User: A target glutamate, met by both a tyrosine and an arginine from the binder, stands out in this largely hydrophobic site. The target is a bacterial HigA-family addiction module antidote protein, and the binder is an antibody Fv.

Target: MREVPYPHPGEILLEEYLKPLGLTQYRLAKAIGVPAPRIGEIVAERRSITADTGLRLSRFFGQSPEFWTGLQASYDREMTRDLMADTLAAIVPWSELSKVTPAAKAAAPRAATSGKRSSRS

Starting Fv: VH: EVQLVESGGGLVQPGGSLRLSCAASGFTVRDSYMNWVRQAPGKGLEWVSWIFYYYPFSYYADSVKGRFTISRDNAKNSLSLQMNSLRDEDTAVYYCARRDSSSSENGMDVWGQGTTVTVSS VL: DIQMTQSPSSVSASVGDRVTITCRASQGINKLLAWYQQKPGKAPKFLIYAASNLASGVPSRFSGSGSGTDFTLTISSLQPEDFATYYCLQYLLNSYTFGGGTKVEIK

Co-folded model of the target and the binder:
């Protein structure tokens, strides 16, 4: 059962590709030329999909080059947003900052103090 | 209890645009794969598009690529289909359909009643 | 896109008959084939996934078989509520294709 609302790319690889196709982690690793432990760690959600592995997976499954790396980036963005919510809230958007500051003077927004826990359950 | 209700169909001229909506109740749209399937008068079913659960990755039939855009609105718990550059052959009843991401049954198990789009001069 | 050829386009049958419908894919799709039932004026109903597995609540008189390119839906003893149009759907990877449909009519 997933602890966060967004699936890890490894869950997607296992549930939507390996299982339906009857394709083992070993056969996949051999077909794309990577060590079998790498696929196992991705499926176990202990390893991220790098650009190298993502391109190999996209080629093998016939997807756009950015598919797997895009999934990983989306997962990382969701997770990081949960972890740094207070920090992001403290950043003043340029559109607000530029309303009060002539070109001669602009203040960078102060980074928010980290401390808010993300909801994990 | 689980329901899908399509809306937004109507009469439109060739080259025009139309936005369909699909309201969901009894489940969260973001947690499901969502599909659009159409059926021209007196014809068979044609799959149009689907969108991944949670992430905004989407896929399209060749006949609609570049003209149609599938999306979710999490605040309204709804699915949308933006249809641009409409043609006579886009005339059909449009169904939205759910594939439950947590089900081992990889099928569209909940369907709406359909909304009719007519493209004619 | 993968093409799905469904046959026959229609069949006339009586209650109690055995009915067989076939689909052929233009390339191998493993067992990634589903079957749907549709009655006039209604949305489709999900019957079978992975070529042979019955969806929840589907009567055991329905069965599916096949792998690769050739697939079969069988209704072992046709009931009055089974008169409908049946569609196969290939769902290999990301792009889906329905077959042209088979209308099962009362003789």
């Amino acid at each position: 059962m997933r602890e966060v609302p967004y699936p890890h790319p490894g869950e997607i690889l296992l549930e939507e590709y390996l299982k339906p196709l009857g394709l083992t982690q070993y056969r996949l690793a051999k077909a794309i030329g990577v060590p079998a432990p790498r696929i196992g760690e991705i499926v176990a959600e202990r390893r991220s999909i790098t650009a190298d592995t993502g391109l190999r997976l996209s080629r093998f499954f016939g997807q756009s080059p950015e598919f797997w790396t895009g999934l990983q980036a989306s997962y990382d963005r969701e997770m990081t947003r949960d972890l740094m919510a207070d920090t992001l809230a403290a950043i003043v958007p340029w559109s607000e900052l530029s309303k009060v500051t002539p070109a001669a003077k602009a203040a960078a927004p102060r980074a928010a103090t980290s401390g808010k826990r993300s909801s994990r359950s | 209890e689980v329901q899908l209700v399509e809306s937004g169909g109507g009469l439109v001229q060739p080259g025009g645009s139309l936005r369909l909506s699909c309201a969901a109740s009894g489940f969260t749209v973001r947690d499901s794969y969502m599909n659009w399937v159409r059926q021209a008068p007196g014809k068979g079913l044609e799959w149009v598009s689907w969108i991944f659960y949670y992430y905004p990755f989407s896929y399209y039939a060749d006949s609609v690529k570049g003209r149609f855009t599938i999306s979710r609105d999490n605040a309204k718990n709804s699915l949308s289909l933006q249809m641009n550059s409409l043609r006579d052959e886009d005339t059909a009843v449009y169904y939205c359909a759910r594939r439950d991401s947590s089900s081992s049954e990889n099928g569209m198990d909940v369907w709406g009643q359909g909304t009719t789009v007519t493209v004619s001069s | 896109d993968i093409q799905m050829t469904q046959s026959p386009s229609s069949v006339s049958a009586s209650v109690g008959d055995r009915v067989t419908i076939t689909c052929r894919a233009s390339q191998g799709i493993n067992k990634l084939l589903a079957w749907y039932q549709q009655k006039p004026g209604k949305a489709p109903k999900f019957l079978i996934y992975a070529a042979s597995n019955l969806a929840s609540g589907v009567p055991s008189r329905f069965s599916g078989s096949g792998s690769g390119t050739d697939f079969t839906l069988t209704i072992s003893s046709l009931q009055p509520e089974d008169f409908a149009t049946y569609y196969c759907l290939q769902y290999l990877l990301n792009s889906y294709t329905f077959g042209g449909g088979t209308k099962v009519e009362i003789k």

How do they meet?

Model: That glutamate is E16, paired with VH Y33 and VH R99. CDR-H2 covers target P7, I12, F67 and L71, while VL meets target Y17, P20 and L21. Binder residues carry VH or VL, numbered sequentially along each chain. Every structure and binding outcome here is predicted, and none is measured.

User: Could VH Y55→I, VH F57→S and VL N94→Y give the binder a tighter hold?

Model: No, a looser hold is predicted. In the parent sequence, VH Y55 nestles among target Y6, P7, I12, L71, S74 and Y75, VH F57 covers target G70 and L71, and VL N94 hydrogen-bonds to target Y17. The mutant cannot be placed reliably, so the cause is unresolved.

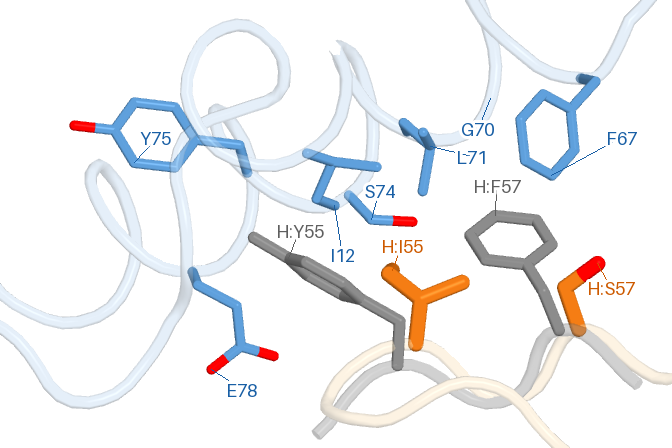
VH Y55→I and F57→S overlaid on the parent pose near target I12, F67 and L71, with old side chains gray, new ones orange and target residues blue. In every panel, a dashed line is a polar contact in that particular model; the discussion ignores those that don't recur across predictions.

User: Quick sanity check on VH Y55→H, Y59→M and R99→K: gain, loss, or wash?

Model: A predicted loss. At stake are VH Y55's hydrogen bond to the target P7 backbone, VH Y59's contact with target F67 and VH R99's salt bridge to target E16. No dependable pose shows which survive.

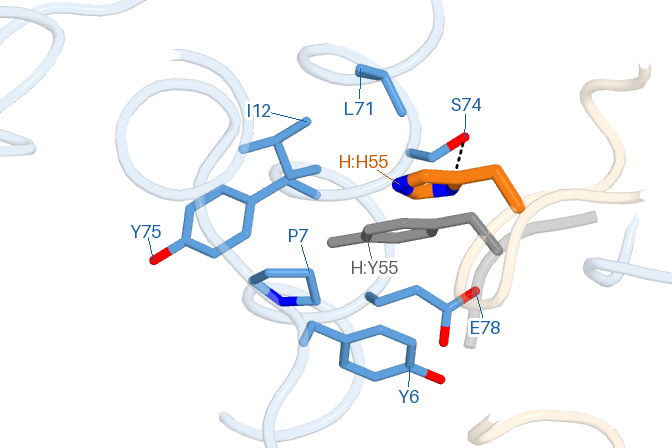
VH Y55→H among target P7, I12, L71 and Y75.

User: Thinking about VH Y54→I. Worth it?

Model: Not for binding; little change is expected. Tyrosine lies along target P5, Y6 and P7 and hydrogen-bonds to target E78. Isoleucine touches target V4, Y6 and P7, so the E78 bond looks dispensable, though new backbone bonds from VH R30 and VL N94 may compensate. The tyrosine stays.

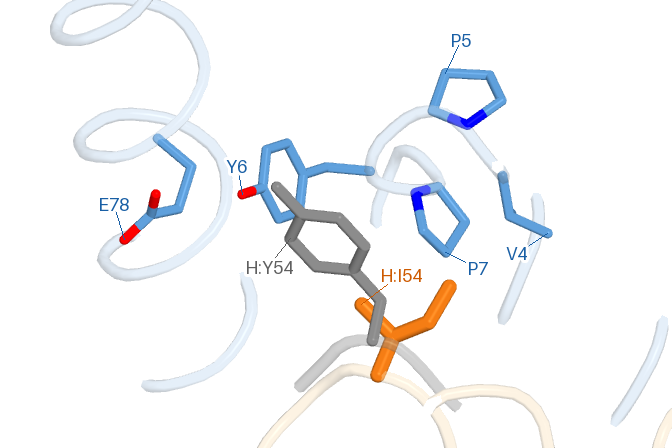
VH Y54→I beside target V4, Y6, P7 and E78.

User: If VH F57→T went in, would the complex be more or less stable?

Model: Far more stable, by prediction. This CDR-H2 position trades target G70 for F67 and keeps L71, while VH F52 leaves F67. VL N94 gains hydrogen bonds to target Q63 and the F61 backbone, so the smaller side chain may let both chains seat better. This becomes the parent sequence.

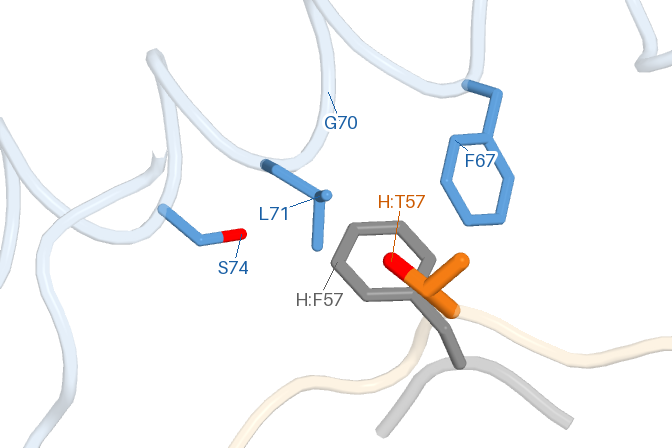
VH F57→T beside target F67, G70 and L71.

User: Could VH Y54→W, VL L32→A and VL L92→E tighten the hold?

Model: No, the modelled hold is much looser, with no trustworthy pose. VH Y54 lies against target P5, Y6 and E78, VL L32 grazes target P20, and VL L92 rests on target L21. A charge beside that leucine could be costly, but the mutations are not separated.

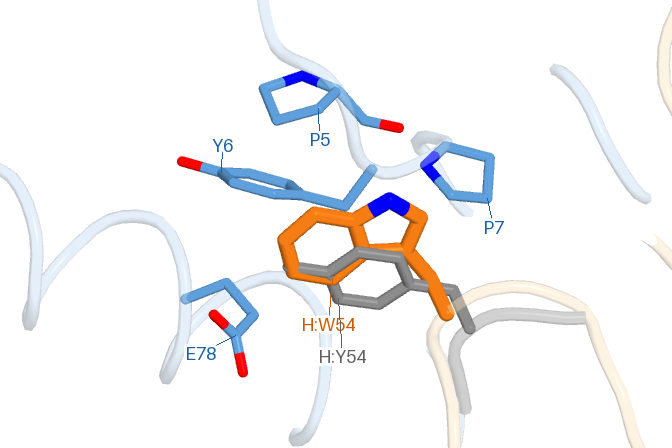
VH Y54→W near target P5, Y6, P7 and E78.

User: VH Y33→K with VL L92→Y: gain, loss, or wash?

Model: A computed gain. In CDR-H1, lysine gives up tyrosine's hydrogen bond to target E16 and finds no steady partner, while VH F52 and Y53 now pack against E16. The new CDR-L3 tyrosine keeps leucine's contact with target L21. Positive charge near the glutamate may help, but neither mutation earns sole credit. Both carry forward.

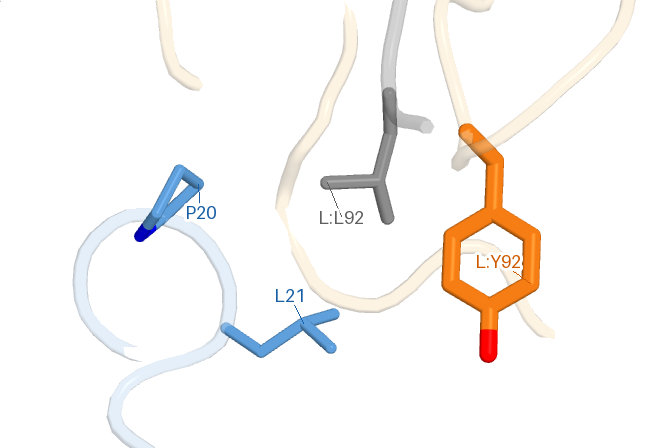
VL L92→Y beside target P20 and L21.

User: Thinking about VH K33→Y with VL L93→V. Worth it?

Model: Probably not; binding is predicted to fall. Tyrosine regains its hydrogen bond to target E16, but VH F52 and Y53 lose that glutamate. In CDR-L3, the shorter valine keeps target Y17 and L21 but no longer reaches F61. Either change could matter.

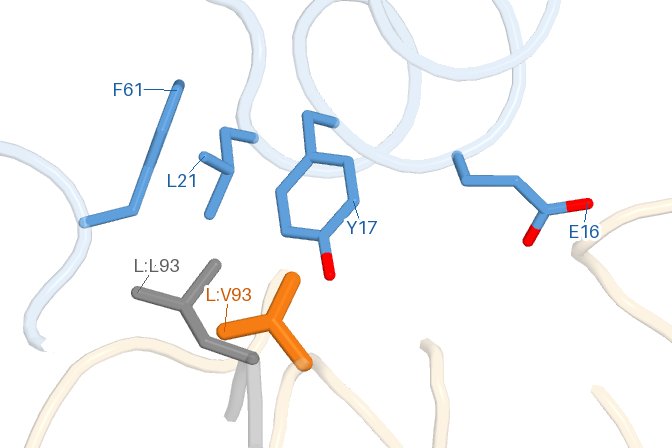
VL L93→V among target Y17, L21 and F61.

User: With VH Y53→F, T57→S and Y59→F, would the complex be more or less stable?

Model: Less stable, in the prediction. VH F53 still touches target P7 and E16 but lacks the hydroxyl to bond with E16, a plausible cost. VH S57 keeps target F67 and adds L71, while VH position 59 moves from target F67 to Q63.

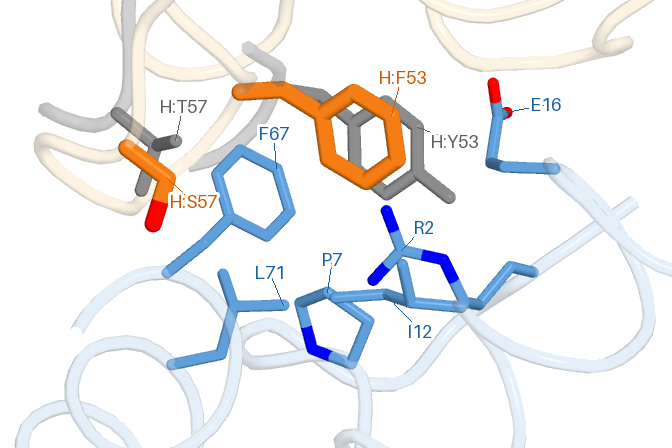
VH Y53→F and T57→S with target P7, E16, F67 and L71.

User: Could VH F52→H, VH Y55→V and VL N94→H give a tighter hold?

Model: No, a far looser one is expected. In the parent sequence, VH F52 covers target I12 and E16, VH Y55 fills its pocket, and VL N94 bonds to target Q63 and the F61 and G62 backbone. Valine probably underfills that pocket, but the mutant's placement is too uncertain to tell.

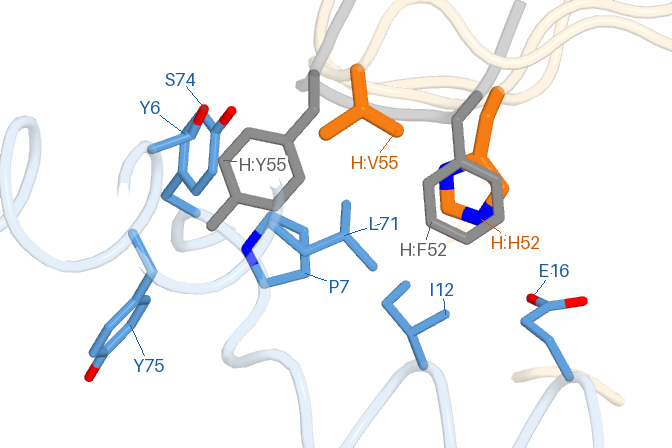
VH Y55→V and F52→H near target P7, I12, E16 and L71.

User: Quick check on VH F52→M, D100→E and N106→S: gain, loss, or wash?

Model: A wash, as modelled. Methionine touches target I12 and E16 just as phenylalanine does, suggesting that a ring is optional. The CDR-H3 positions have no lasting target contact before or after. The parent sequence stands.

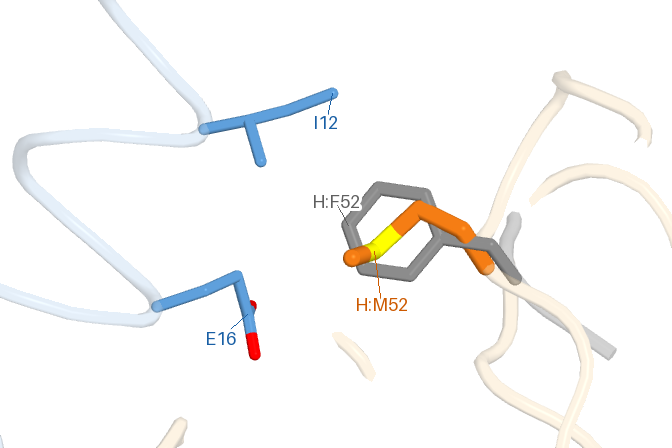
VH F52→M against target I12 and E16.

User: Thinking about VH F52→R, VH Y54→F and VL N30→Q. Worth it?

Model: Probably not; predicted binding falls sharply, and no clear pose emerges. Arginine brings charge where phenylalanine meets hydrophobic target I12, which may be unfavorable. VH Y54's packing along target P5 to P7 and VL N30's bond to the target L21 backbone are also at risk.

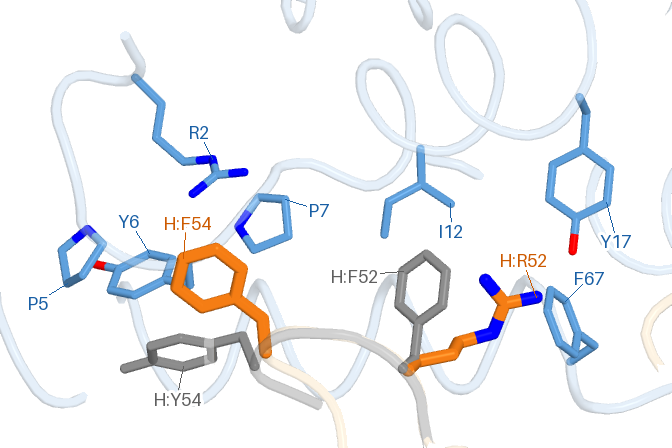
VH Y54→F and F52→R overlaid on the parent pose near target Y6, P7 and I12.

User: If VH F52→L, VL Y92→L and VL L93→V went in, would stability rise or fall?

Model: It is predicted to rise. VH L52 keeps target I12 and releases E16, VL L92 adds target P20 to L21, and VL V93 keeps target Y17 and L21 without F61. Elsewhere, VH W50 reaches target F67, VH Y59 bonds to the target G62 backbone and VL N94 bonds to target Y17. Smaller hydrophobic residues may fit better together, although the same valine appears in an earlier losing mutant. All three join the parent sequence.

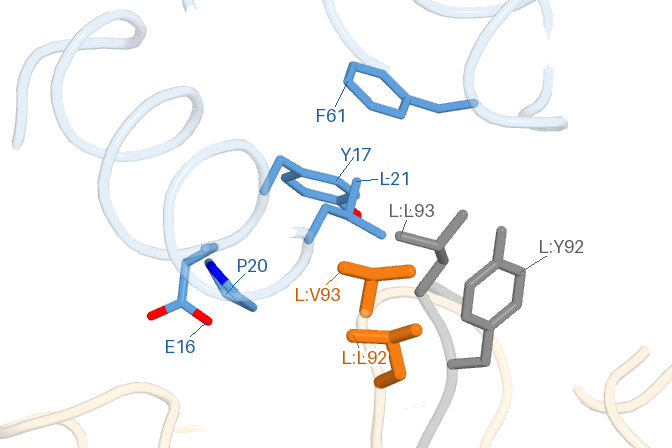
VL L93→V and Y92→L beside target Y17, P20, L21 and F61.

User: Could VL L92→W with V93→L tighten the hold?

Model: No, the computed hold is looser. Tryptophan keeps target L21 but loses P20, while leucine touches target Y17 and L21 as valine does. The added bulk apparently buys this loop nothing.

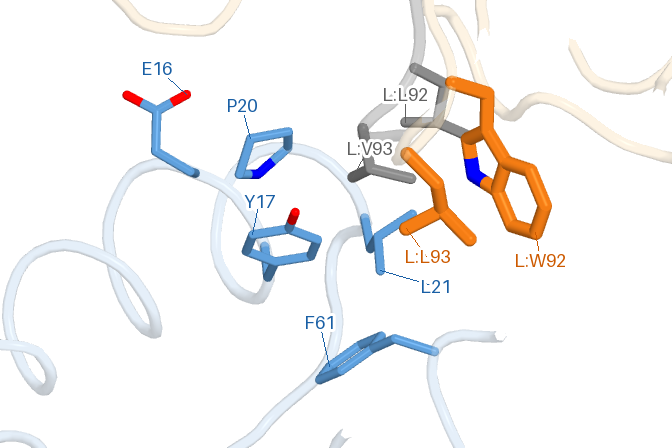
VL V93→L and L92→W near target Y17, P20 and L21.

User: Sanity check on VL N94→Q alone: gain, loss, or wash?

Model: A large predicted loss. Glutamine preserves the hydrogen bonds to target Y17 and the F61 backbone, but only leans on Q63, where asparagine bonds. Its extra methylene probably spoils the amide's fit.

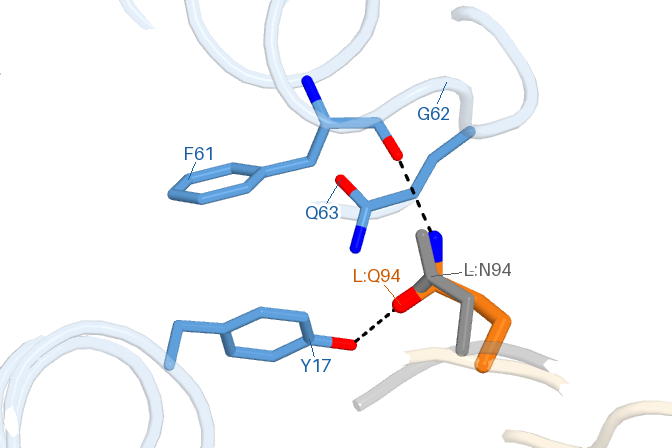
VL N94→Q among target Y17, F61, G62 and Q63.

User: Thinking about VH Y54→R, VL L32→H and VL N94→H. Worth it?

Model: Probably not; a steep drop in binding is expected. Arginine keeps target Y6 and P7 and bonds to the P5 backbone, and VL H32 keeps target P20. VL H94 bonds to target Y17 and Q63 but no longer to the F61 backbone. VH W50 and Y59 also lose target F67 and G62, respectively, so disruption around that loop may contribute.

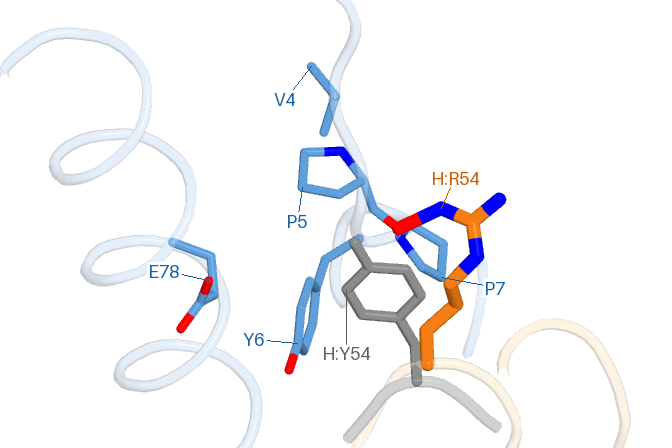
VH Y54→R along target P5, Y6 and P7.

User: With VH Y59→R and S104→F, would the complex be more or less stable?

Model: Much less stable, as modelled. Arginine keeps the bond to the target G62 backbone but loses Q63. In CDR-H3, serine bonds to the target E15 backbone and touches E16, whereas phenylalanine lies on target K19 and P20. The pose shifts, perhaps to accommodate the ring, and VL N30 loses its bond to target L21.

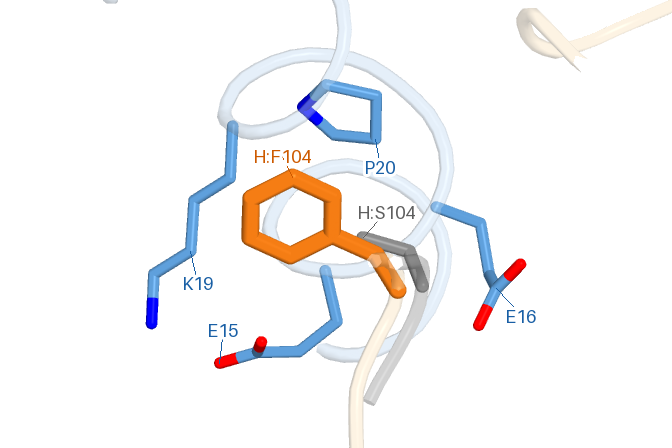
VH S104→F near target E15, E16, K19 and P20.

User: Which design comes out best overall?

Model: The one carrying VH Y33→K, VH F52→L, VH F57→T and VL L93→V. Its interface is confidently modelled, and its predicted binding is far better than the start's.

Final Fv: VH: EVQLVESGGGLVQPGGSLRLSCAASGFTVRDSKMNWVRQAPGKGLEWVSWILYYYPTSYYADSVKGRFTISRDNAKNSLSLQMNSLRDEDTAVYYCARRDSSSSENGMDVWGQGTTVTVSS VL: DIQMTQSPSSVSASVGDRVTITCRASQGINKLLAWYQQKPGKAPKFLIYAASNLASGVPSRFSGSGSGTDFTLTISSLQPEDFATYYCLQYLVNSYTFGGGTKVEIK

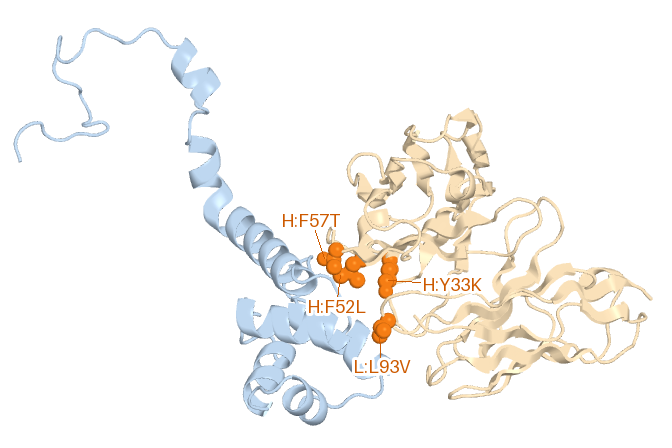
The final complex, with the target pale blue, the binder pale orange and side chains that differ from the start as orange spheres.

User: What does this target want from a binder?

Model: The predictions favor positive charges and hydroxyls around target E16: in the final model, VH K33 and R99 form salt bridges to it, VH Y53 hydrogen-bonds to it, and the small VH S104 sits alongside. They favor tyrosine at VH 55, between target P7 and the L71 helix, though its replacements all come with other mutations. The clearest single-mutation preferences are threonine over phenylalanine at VH 57, beside target F67, and asparagine over glutamine at VL 94, linking target Y17, F61 and Q63.

Modest aliphatic residues do well together at VH 52, on target I12, and at VL 92 and 93, around target L21. VH 54 accepts tyrosine or isoleucine. The combined mutants argue, less firmly, against charge at VH 52, 54 or 59 or VL 92, and against tryptophan at VL 92 or phenylalanine at VH 104.